How can a small helical protein grip a surface made mostly of loops, where greasy side chains lie among exposed backbone groups and scattered charges? That is the problem this site on a Streptomyces DUF4232 domain-containing protein poses for a 78-residue minibinder.

Target sequence: MTARRSRHRSAACAALALGLAGSLALTGCNSHSSKKSKKSSSKSFSSSSKTSKISKSSKNKKRKVIGGGAAAAGAGAASRRVPDCYPSTYKVTFSQQTGPKSHVAVKFKNSTSRDCKLYNAPLLRFNNAKDPLPLLQGTPGHLDGTRITVPAHGYAYAVIPTNTAAAKGTAQKSVAIDFMGISASSATHGPATVNFAEKRLHISVGKSKVTNWSSSIHGAQLAGGVGK

Starting binder: PAPLTPQERLILTQFKEYSKVPGFRLEDFAKNIDDMSADSFERLLAALEADGPDDPRRDEFASAIRDRLARARRRAAR

Backbone model:
């Protein structure tokens, strides 16, 4: 006789905001200081990255083709799409930050000569876990999720807060890393598996969540509530 | 049934995590998976039926997935 009404109604206000728990968390309701919409300003740095990509795409190399350029046009245009980033055991690194704002920093290096895109957050499965860590901010596959361009030889960052008793956890043996695609229907990329003992790393994670990708370590730290 | 992808496993993890939060609305959560494929919904539903906890929200979530599966199948038929 209890299964009744548990689902109703009060859709109006709070549920609205909460329904996108990811987006609230994304914008930095990481403790209760809610000036996160200010994070949008750090997004302007991402715009710089996008701008450089645009300037790259405006270059015409077809000038070499005199005989009616028709042959060159198609290939050049198609190759301008920015590919997805792919994980590897060498491109993704982990570091344990200690202290009262302890966390694990997850760093991706785009070691290629091309820009690539990251979506939402890394999918992290520690110790052969069946399920990845939950996301602190974004919602997997949703178009409103985080989407960043990592420049050639550039970096992206995510954070796992460990600054609470539940999140501190114990040493982990390994992590399987997958990258999300542009939408829920897109394939993921991976897995790449990092063995922490082989890397001589001491990574402790408990009951915690991972932030979305950010173009700066400071942005990821703020999103995780572990910024200075 | 085929194994869940890491992203499909994440959907289950997010549901378990957020369904406990006061003010959770399944409709709002389910919007985040509207663009998933029929195959993804079939795998999610099978996993809930096979491994689902004894949780009232499990049945509610399964119902929402069934509705989305029906819509995804209609889109694919066009």
């Amino acid at each position: 006789m209890t299964a009744r009404r548990s689902r109703h109604r009060s859709a109006a206000c709070a549920a609205l905001a909460l329904g996108l728990a990811g987006s609230l968390a994304l914008t930095g309701c990481n403790s209760h200081s809610s000036k996160k919409s200010k994070k949008s300003s750090s997004k302007s740095f991402s715009s710089s990255s996008k701008t450089s990509k645009i300037s790259k795409s405006s270059k015409n190399k077809k000038r070499k083709v005199i005989g009616g350029g028709a042959a060159a046009a198609g290939a050049g245009a198609a190759s301008r799409r920015v590919p997805d980033c792919y994980p590897s055991t060498y491109k993704v690194t982990f570091s344990q930050q200690t202290g009262p704002k302890s966390h694990v920093a997850v760093k991706f290096k785009n070691s290629t000569s091309r820009d690539c895109k990251l979506y939402n957050a890394p999918l992290l499965r520690f110790n052969n876990a069946k399920d990845p860590l939950p996301l602190l901010q974004g919602t997997p596959g949703h178009l409103d999720g985080t989407r960043i361009t990592v420049p050639a030889h550039g970096y992206a960052y995510a954070v796992i807060p460990t600054n609470t008793a539940a999140a501190k956890g114990t040493a982990q043996k390994s992590v399987a890393i997958d990258f999300m695609g542009i939408s829920a229907s897109s394939a993921t990329h991976g897995p790449a598996t990092v063995n922490f003992a082989e890397k001589r790393l001491h990574i402790s994670v408990g009951k915690s969540k991972v932030t979305n990708w950010s173009s700066s370590i400071h942005g990821a730290q703020l999103a995780g509530g572990v910024g200075k | 049934p085929a194994p869940l992808t890491p992203q499909e496993r994440l959907i289950l993890t997010q549901f378990k995590e957020y369904s406990k939060v006061p003010g959770f609305r399944l409709e709002d959560f389910a919007k985040n998976i509207d663009d998933m494929s029929a195959d993804s919904f079939e795998r999610l539903l099978a996993a809930l039926e096979a491994d689902g906890p004894d949780d009232p929200r499990r049945d509610e979530f399964a119902s929402a997935i069934r509705d989305r599966l029906a819509r995804a199948r209609r889109r694919a038929a066009r």

All structures and binding changes here are computed predictions, unconfirmed by measurement.

## Mutant 1

Problem: Binder Leu10, in helix 1, nestles among target Leu123, Pro132, Leu135 and Met180, while Ile11 has no steady partner. Should L10Y and I11M go into affinity maturation?

Solution: No; they are predicted to undermine binding severely, so the starting design remains the running best. No reliable pose emerges. Tyrosine may be too large and polar for this hydrophobic patch, though I11M could contribute.

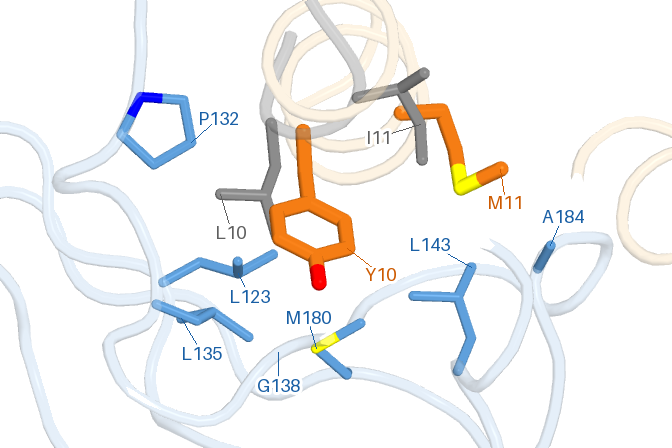
L10Y and I11M near target Leu123, Pro132, Leu135 and Met180, with old side chains gray, new ones orange and target residues blue. Each close-up shows one of several predicted models, with close polar atoms joined by dashes; the discussion ignores those that don't recur across predictions.

## Mutant 2

Problem: Binder Tyr18 hydrogen-bonds to the target's Leu135 backbone, and loop residue Val21 grazes target Leu18. Do Y18W and V21H reduce affinity?

Solution: No, predicted affinity increases, and both are carried forward. In a shifted pose, Trp18 lies along target Pro140 through Leu143, and His21 meets Pro140. Binder Phe24 reaches target Gly141, and Asp28 hydrogen-bonds to target His142. Broader coverage of this loop probably helps.

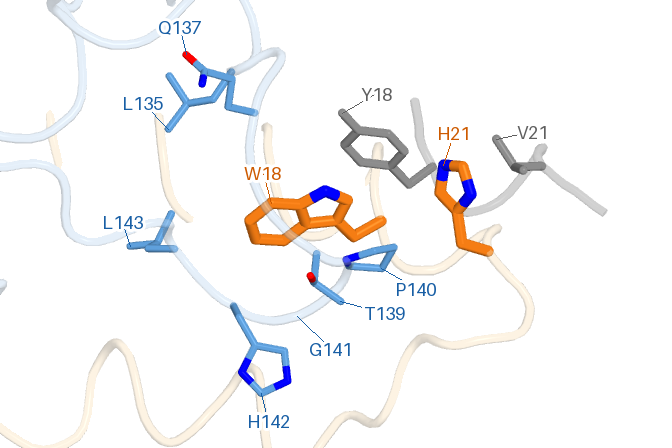
Y18W and V21H beside target Leu135 and Pro140 through Leu143.

## Mutant 3

Problem: Binder Leu10 occupies the hydrophobic patch, and Glu17 forms a salt bridge with target Lys209. How does L10R with E17Q compare with the running best?

Solution: It is predicted to underperform badly and is dropped. Its placement is uncertain, but burying a charge while giving up a salt bridge is plausibly costly.

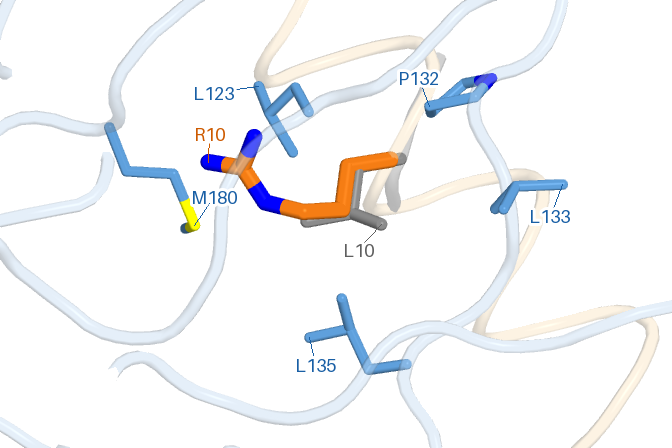
L10R laid onto the earlier pose, near target Leu123, Pro132, Leu135 and Met180.

## Mutant 4

Problem: Binder Leu10 fills the same patch, while Lys31 in helix 2 has no lasting target contact. Is L10A with K31R better, worse or the same for binding?

Solution: Far worse, by prediction, and neither is kept. Ala10 touches target Leu123 and Pro140, Arg31 finds no partner, and the binder shifts, pulling Trp18 off target Pro140 and Gly141. Alanine is probably too small to anchor the helix.

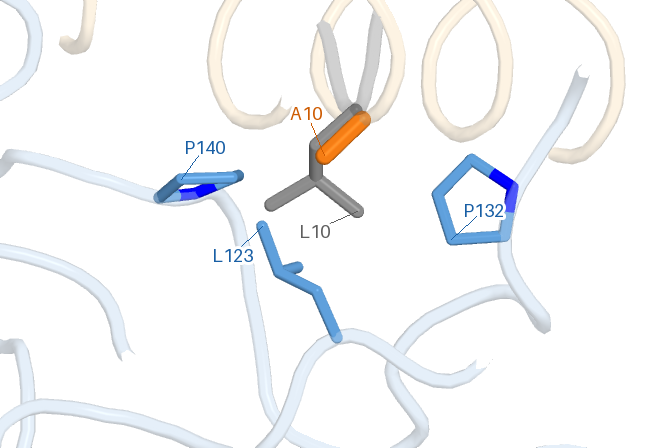
L10A near target Leu123, Pro132 and Pro140, with the old binder laid onto the new pose.

## Mutant 5

Problem: Binder Trp18 covers target Pro140 through Leu143, and loop residue Phe24 shares Pro140 and Gly141. What happens with W18N and F24T?

Solution: Predicted binding falls sharply, so the running best stands. Asn18 only brushes target Pro140, although Thr24 still rests against it. The pose moves, and binder Asp28 loses its hydrogen bond. Small polar groups apparently cannot replace the broad rings.

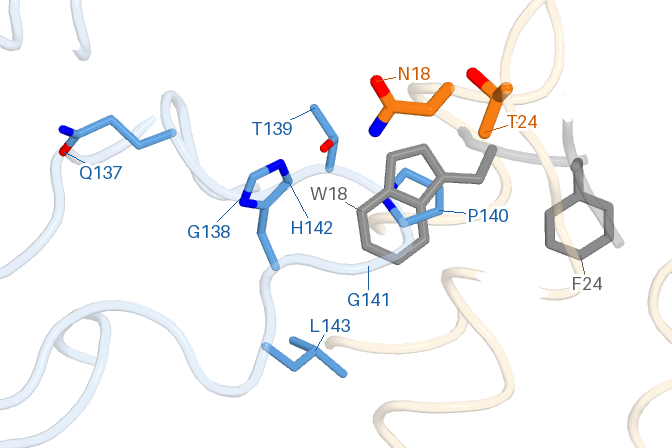
W18N and F24T beside target Gln137 through Leu143.

## Mutant 6

Problem: Binder Thr13 rests on target Pro134, and Phe24 on target Pro140 and Gly141. Should T13A and F24K go forward?

Solution: No; modelled binding is much weaker, with no dependable pose. Trimming one contact and replacing a ring with a flexible, charged chain could each be responsible.

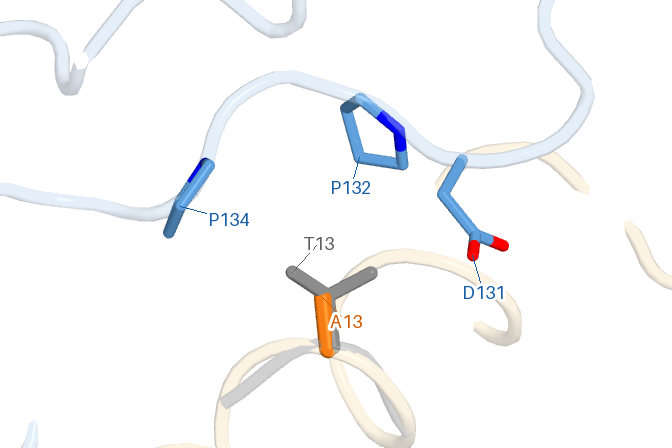
T13A laid onto the earlier pose, near target Asp131, Pro132 and Pro134.

## Mutant 7

Problem: Binder Arg9 touches target Lys130 and pairs with Asp131. Binder Phe29 lies against target Gly141, their backbones hydrogen-bonded. Do R9Q and F29A reduce affinity?

Solution: Yes, computed affinity drops steeply, and both are discarded. The complex cannot be modelled reliably, but losing the salt bridge, the ring or both is a reasonable explanation.

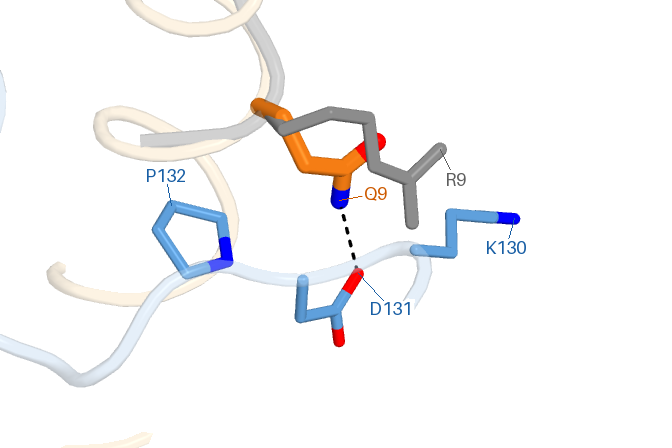
R9Q beside target Lys130, Asp131 and Pro132.

## Mutant 8

Problem: Binder Phe24 contacts target Pro140 and Gly141, and Asp28 hydrogen-bonds to target His142. How does F24Y with D28E compare with the running best?

Solution: It is predicted to fall far short and is set aside. Tyr24 has no steady contact, Glu28 only skims the loop, and binder Trp18 and His21 lose packing. A new salt bridge from binder Lys16 to target Asp131 does not compensate. The fit here seems sensitive even to conservative changes.

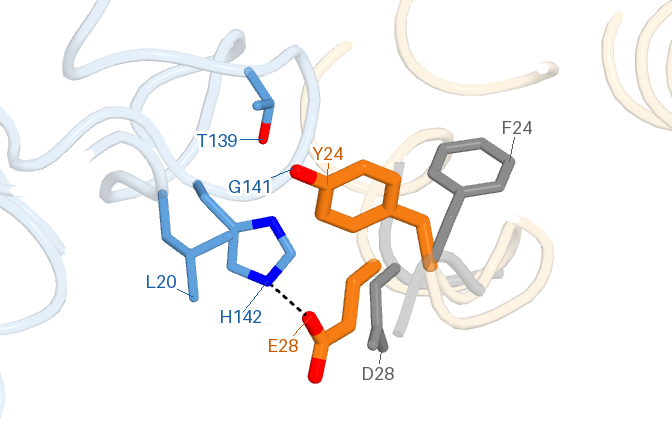
F24Y and D28E near target Thr139, Gly141 and His142, with the old binder laid onto the new pose.

## Mutant 9

Problem: Binder Asp28 engages target His142, and loop residue Met36 touches target Ala184. Is D28P with M36L better, worse or the same?

Solution: Worse in predicted binding, so neither stays. The pose shifts, and Leu36 reaches target Ala184 and Ser185, but Pro28 merely grazes target Gly141. Proline cannot make aspartate's hydrogen bond and may disturb helix 2.

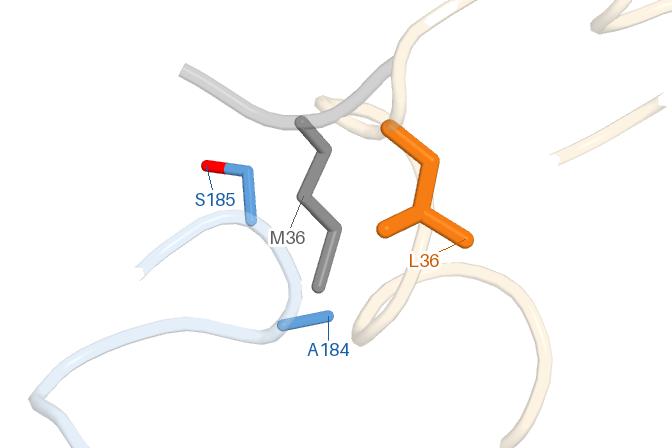
M36L beside target Ala184 and Ser185.

## Mutant 10

Problem: Binder Arg9 pairs with target Asp131, next to Leu10 in the hydrophobic patch. What happens with R9I and L10Y?

Solution: Binding is expected to decrease greatly, and the mutant is dropped. No trustworthy pose appears. Both mutants carrying Tyr10 fare poorly, suggesting crowding, though this one also removes a salt bridge.

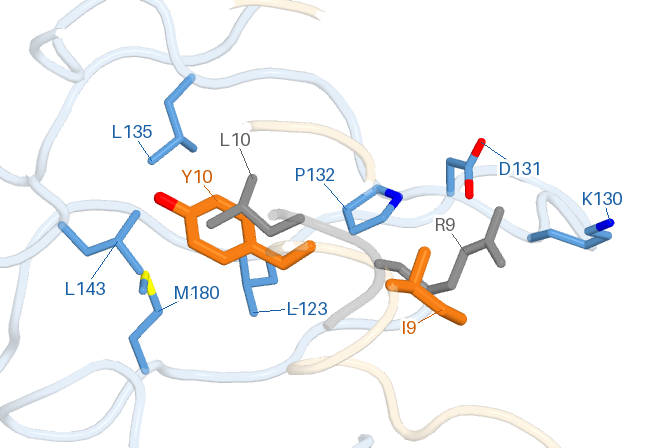
R9I and L10Y near target Leu123, Asp131, Leu135 and Met180.

## Mutant 11

Problem: Binder Pro6, early in helix 1, touches target Asp178, and Met36 touches target Ala184. Should P6I and M36F go forward?

Solution: Yes; they are predicted to boost binding, giving a new running best. Ile6 spreads across target Leu123, Arg125, Pro132, Asp178 and Thr188, while Phe36 covers target Ala184 and Ser185. Binder Gln7 gains a hydrogen bond to the target's Ser186 backbone. Extra buried surface probably helps, though neither mutation is tested alone.

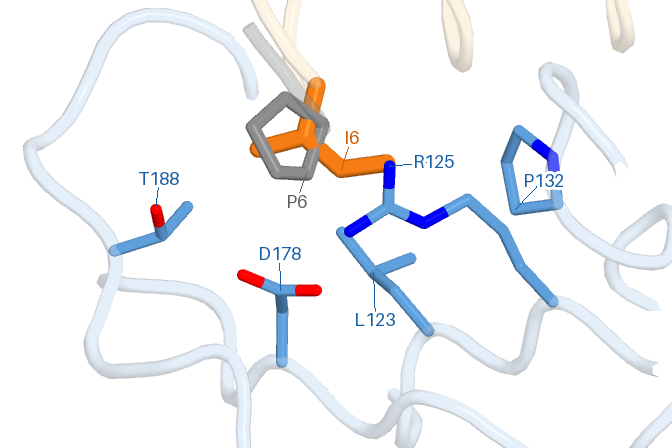
P6I among target Leu123, Arg125, Pro132, Asp178 and Thr188.

## Mutant 12

Problem: Binder Phe29 leans on target Gly141, while Lys31 lacks a steady partner. Do F29G and K31R reduce affinity?

Solution: Yes, predicted affinity decreases, and neither is retained. Gly29 scarcely reaches target Gly141, and Arg31 stays unengaged. The binder shifts, and its Trp18, His21 and Asp28 lose loop contacts. Glycine removes the ring and may loosen helix 2.

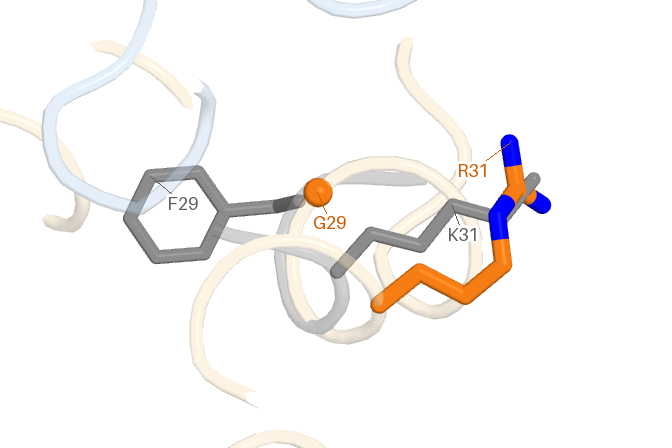
F29G and K31R, with the old binder laid onto the new pose and no target residue close enough to draw.

## Mutant 13

Problem: Binder Phe29 touches target Gly141, while Asn32 hydrogen-bonds to that glycine's backbone and contacts target Leu143. How does F29G with N32D compare with the running best?

Solution: It is predicted to underperform and is left behind. Asp32 hydrogen-bonds to the target backbone from Gly141 to Leu143 but sits near target Asp144, and Gly29 makes little contact. Charge repulsion or the missing ring may outweigh the added bonds.

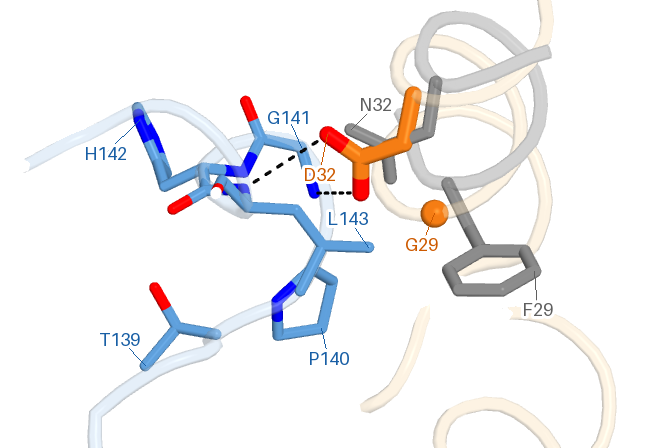
F29G and N32D beside target Thr139 through Leu143.

## Mutant 14

Problem: Binder Gln7 contacts target Ala184, Thr188 and the Ser186 backbone, and Phe29 meets target Gly141. Is Q7P with F29G better, worse or the same?

Solution: Much worse, as computed, so the running best holds. In a shifted pose, Pro7 keeps only target Thr188, Gly29 brushes target Pro140, and binder Ile6 and Trp18 lose packing. The drop exceeds those of the other F29G mutants, suggesting an added cost from proline, perhaps the lost hydrogen bond.

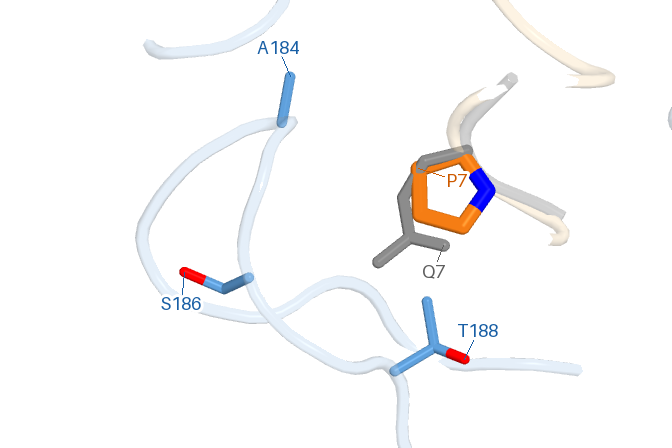
Q7P near target Ala184, Ser186 and Thr188, with the old binder laid onto the new pose.

## Mutant 15

Problem: Binder Trp18 spans target Pro140 through Leu143, and Phe36 covers target Ala184 and Ser185. What happens with W18P and F36E?

Solution: Predicted binding plunges, and neither is adopted. No clear pose forms. Both mutations remove aromatic surface, and proline may also distort helix 1.

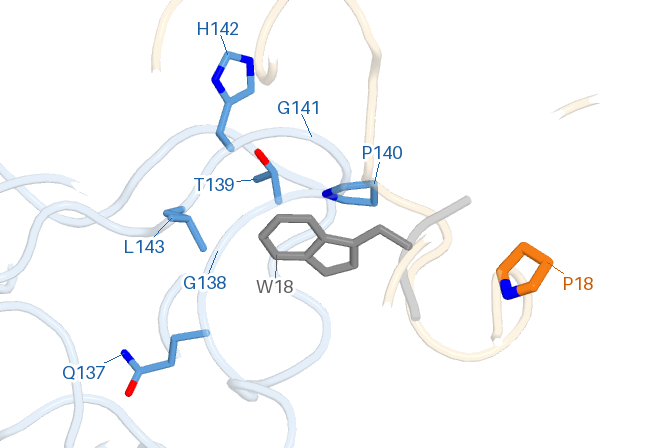
W18P laid onto the earlier pose, beside target Gln137 through Leu143.

## What the predictions favor

The overall best is mutant 11, which carries P6I, Y18W, V21H and M36F. It is predicted to bind far better than the start, with a confidently modelled interface.

Final binder: PAPLTIQERLILTQFKEWSKHPGFRLEDFAKNIDDFSADSFERLLAALEADGPDDPRRDEFASAIRDRLARARRRAAR

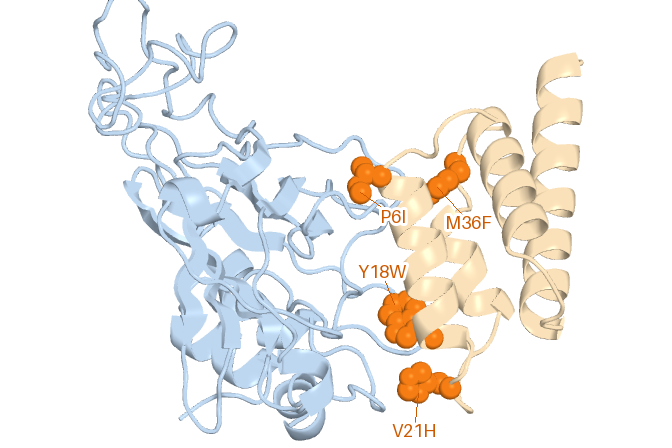
The final complex, with the target pale blue, the binder pale orange and side chains that differ from the start as orange spheres.

Because the mutations come in pairs, preferences at single positions are inferences. The predictions favor branched hydrophobic side chains, binder Ile6 and Leu10, on the patch around target Leu123 and Pro132. They favor rings against the target's loops: binder Trp18, His21, Phe24 and Phe29 along Pro140 through Leu143, and binder Phe36 over Ala184 and Ser185.

Polar contacts frame this packing. Binder Gln7, Gln14 and Asn32 hydrogen-bond to the target backbone, Arg9 and Glu17 pair with target Asp131 and Lys209, and Thr13 and Asp28 rest on target Pro134 and His142.

The predictions disfavor bulky polar, charged or tiny residues at binder position 10, proline at 7, 18 or 28, and loss of the rings at 18, 24 or 29. An added salt bridge or hydrogen bond does not appear to repay lost packing on the target's Pro140 loop.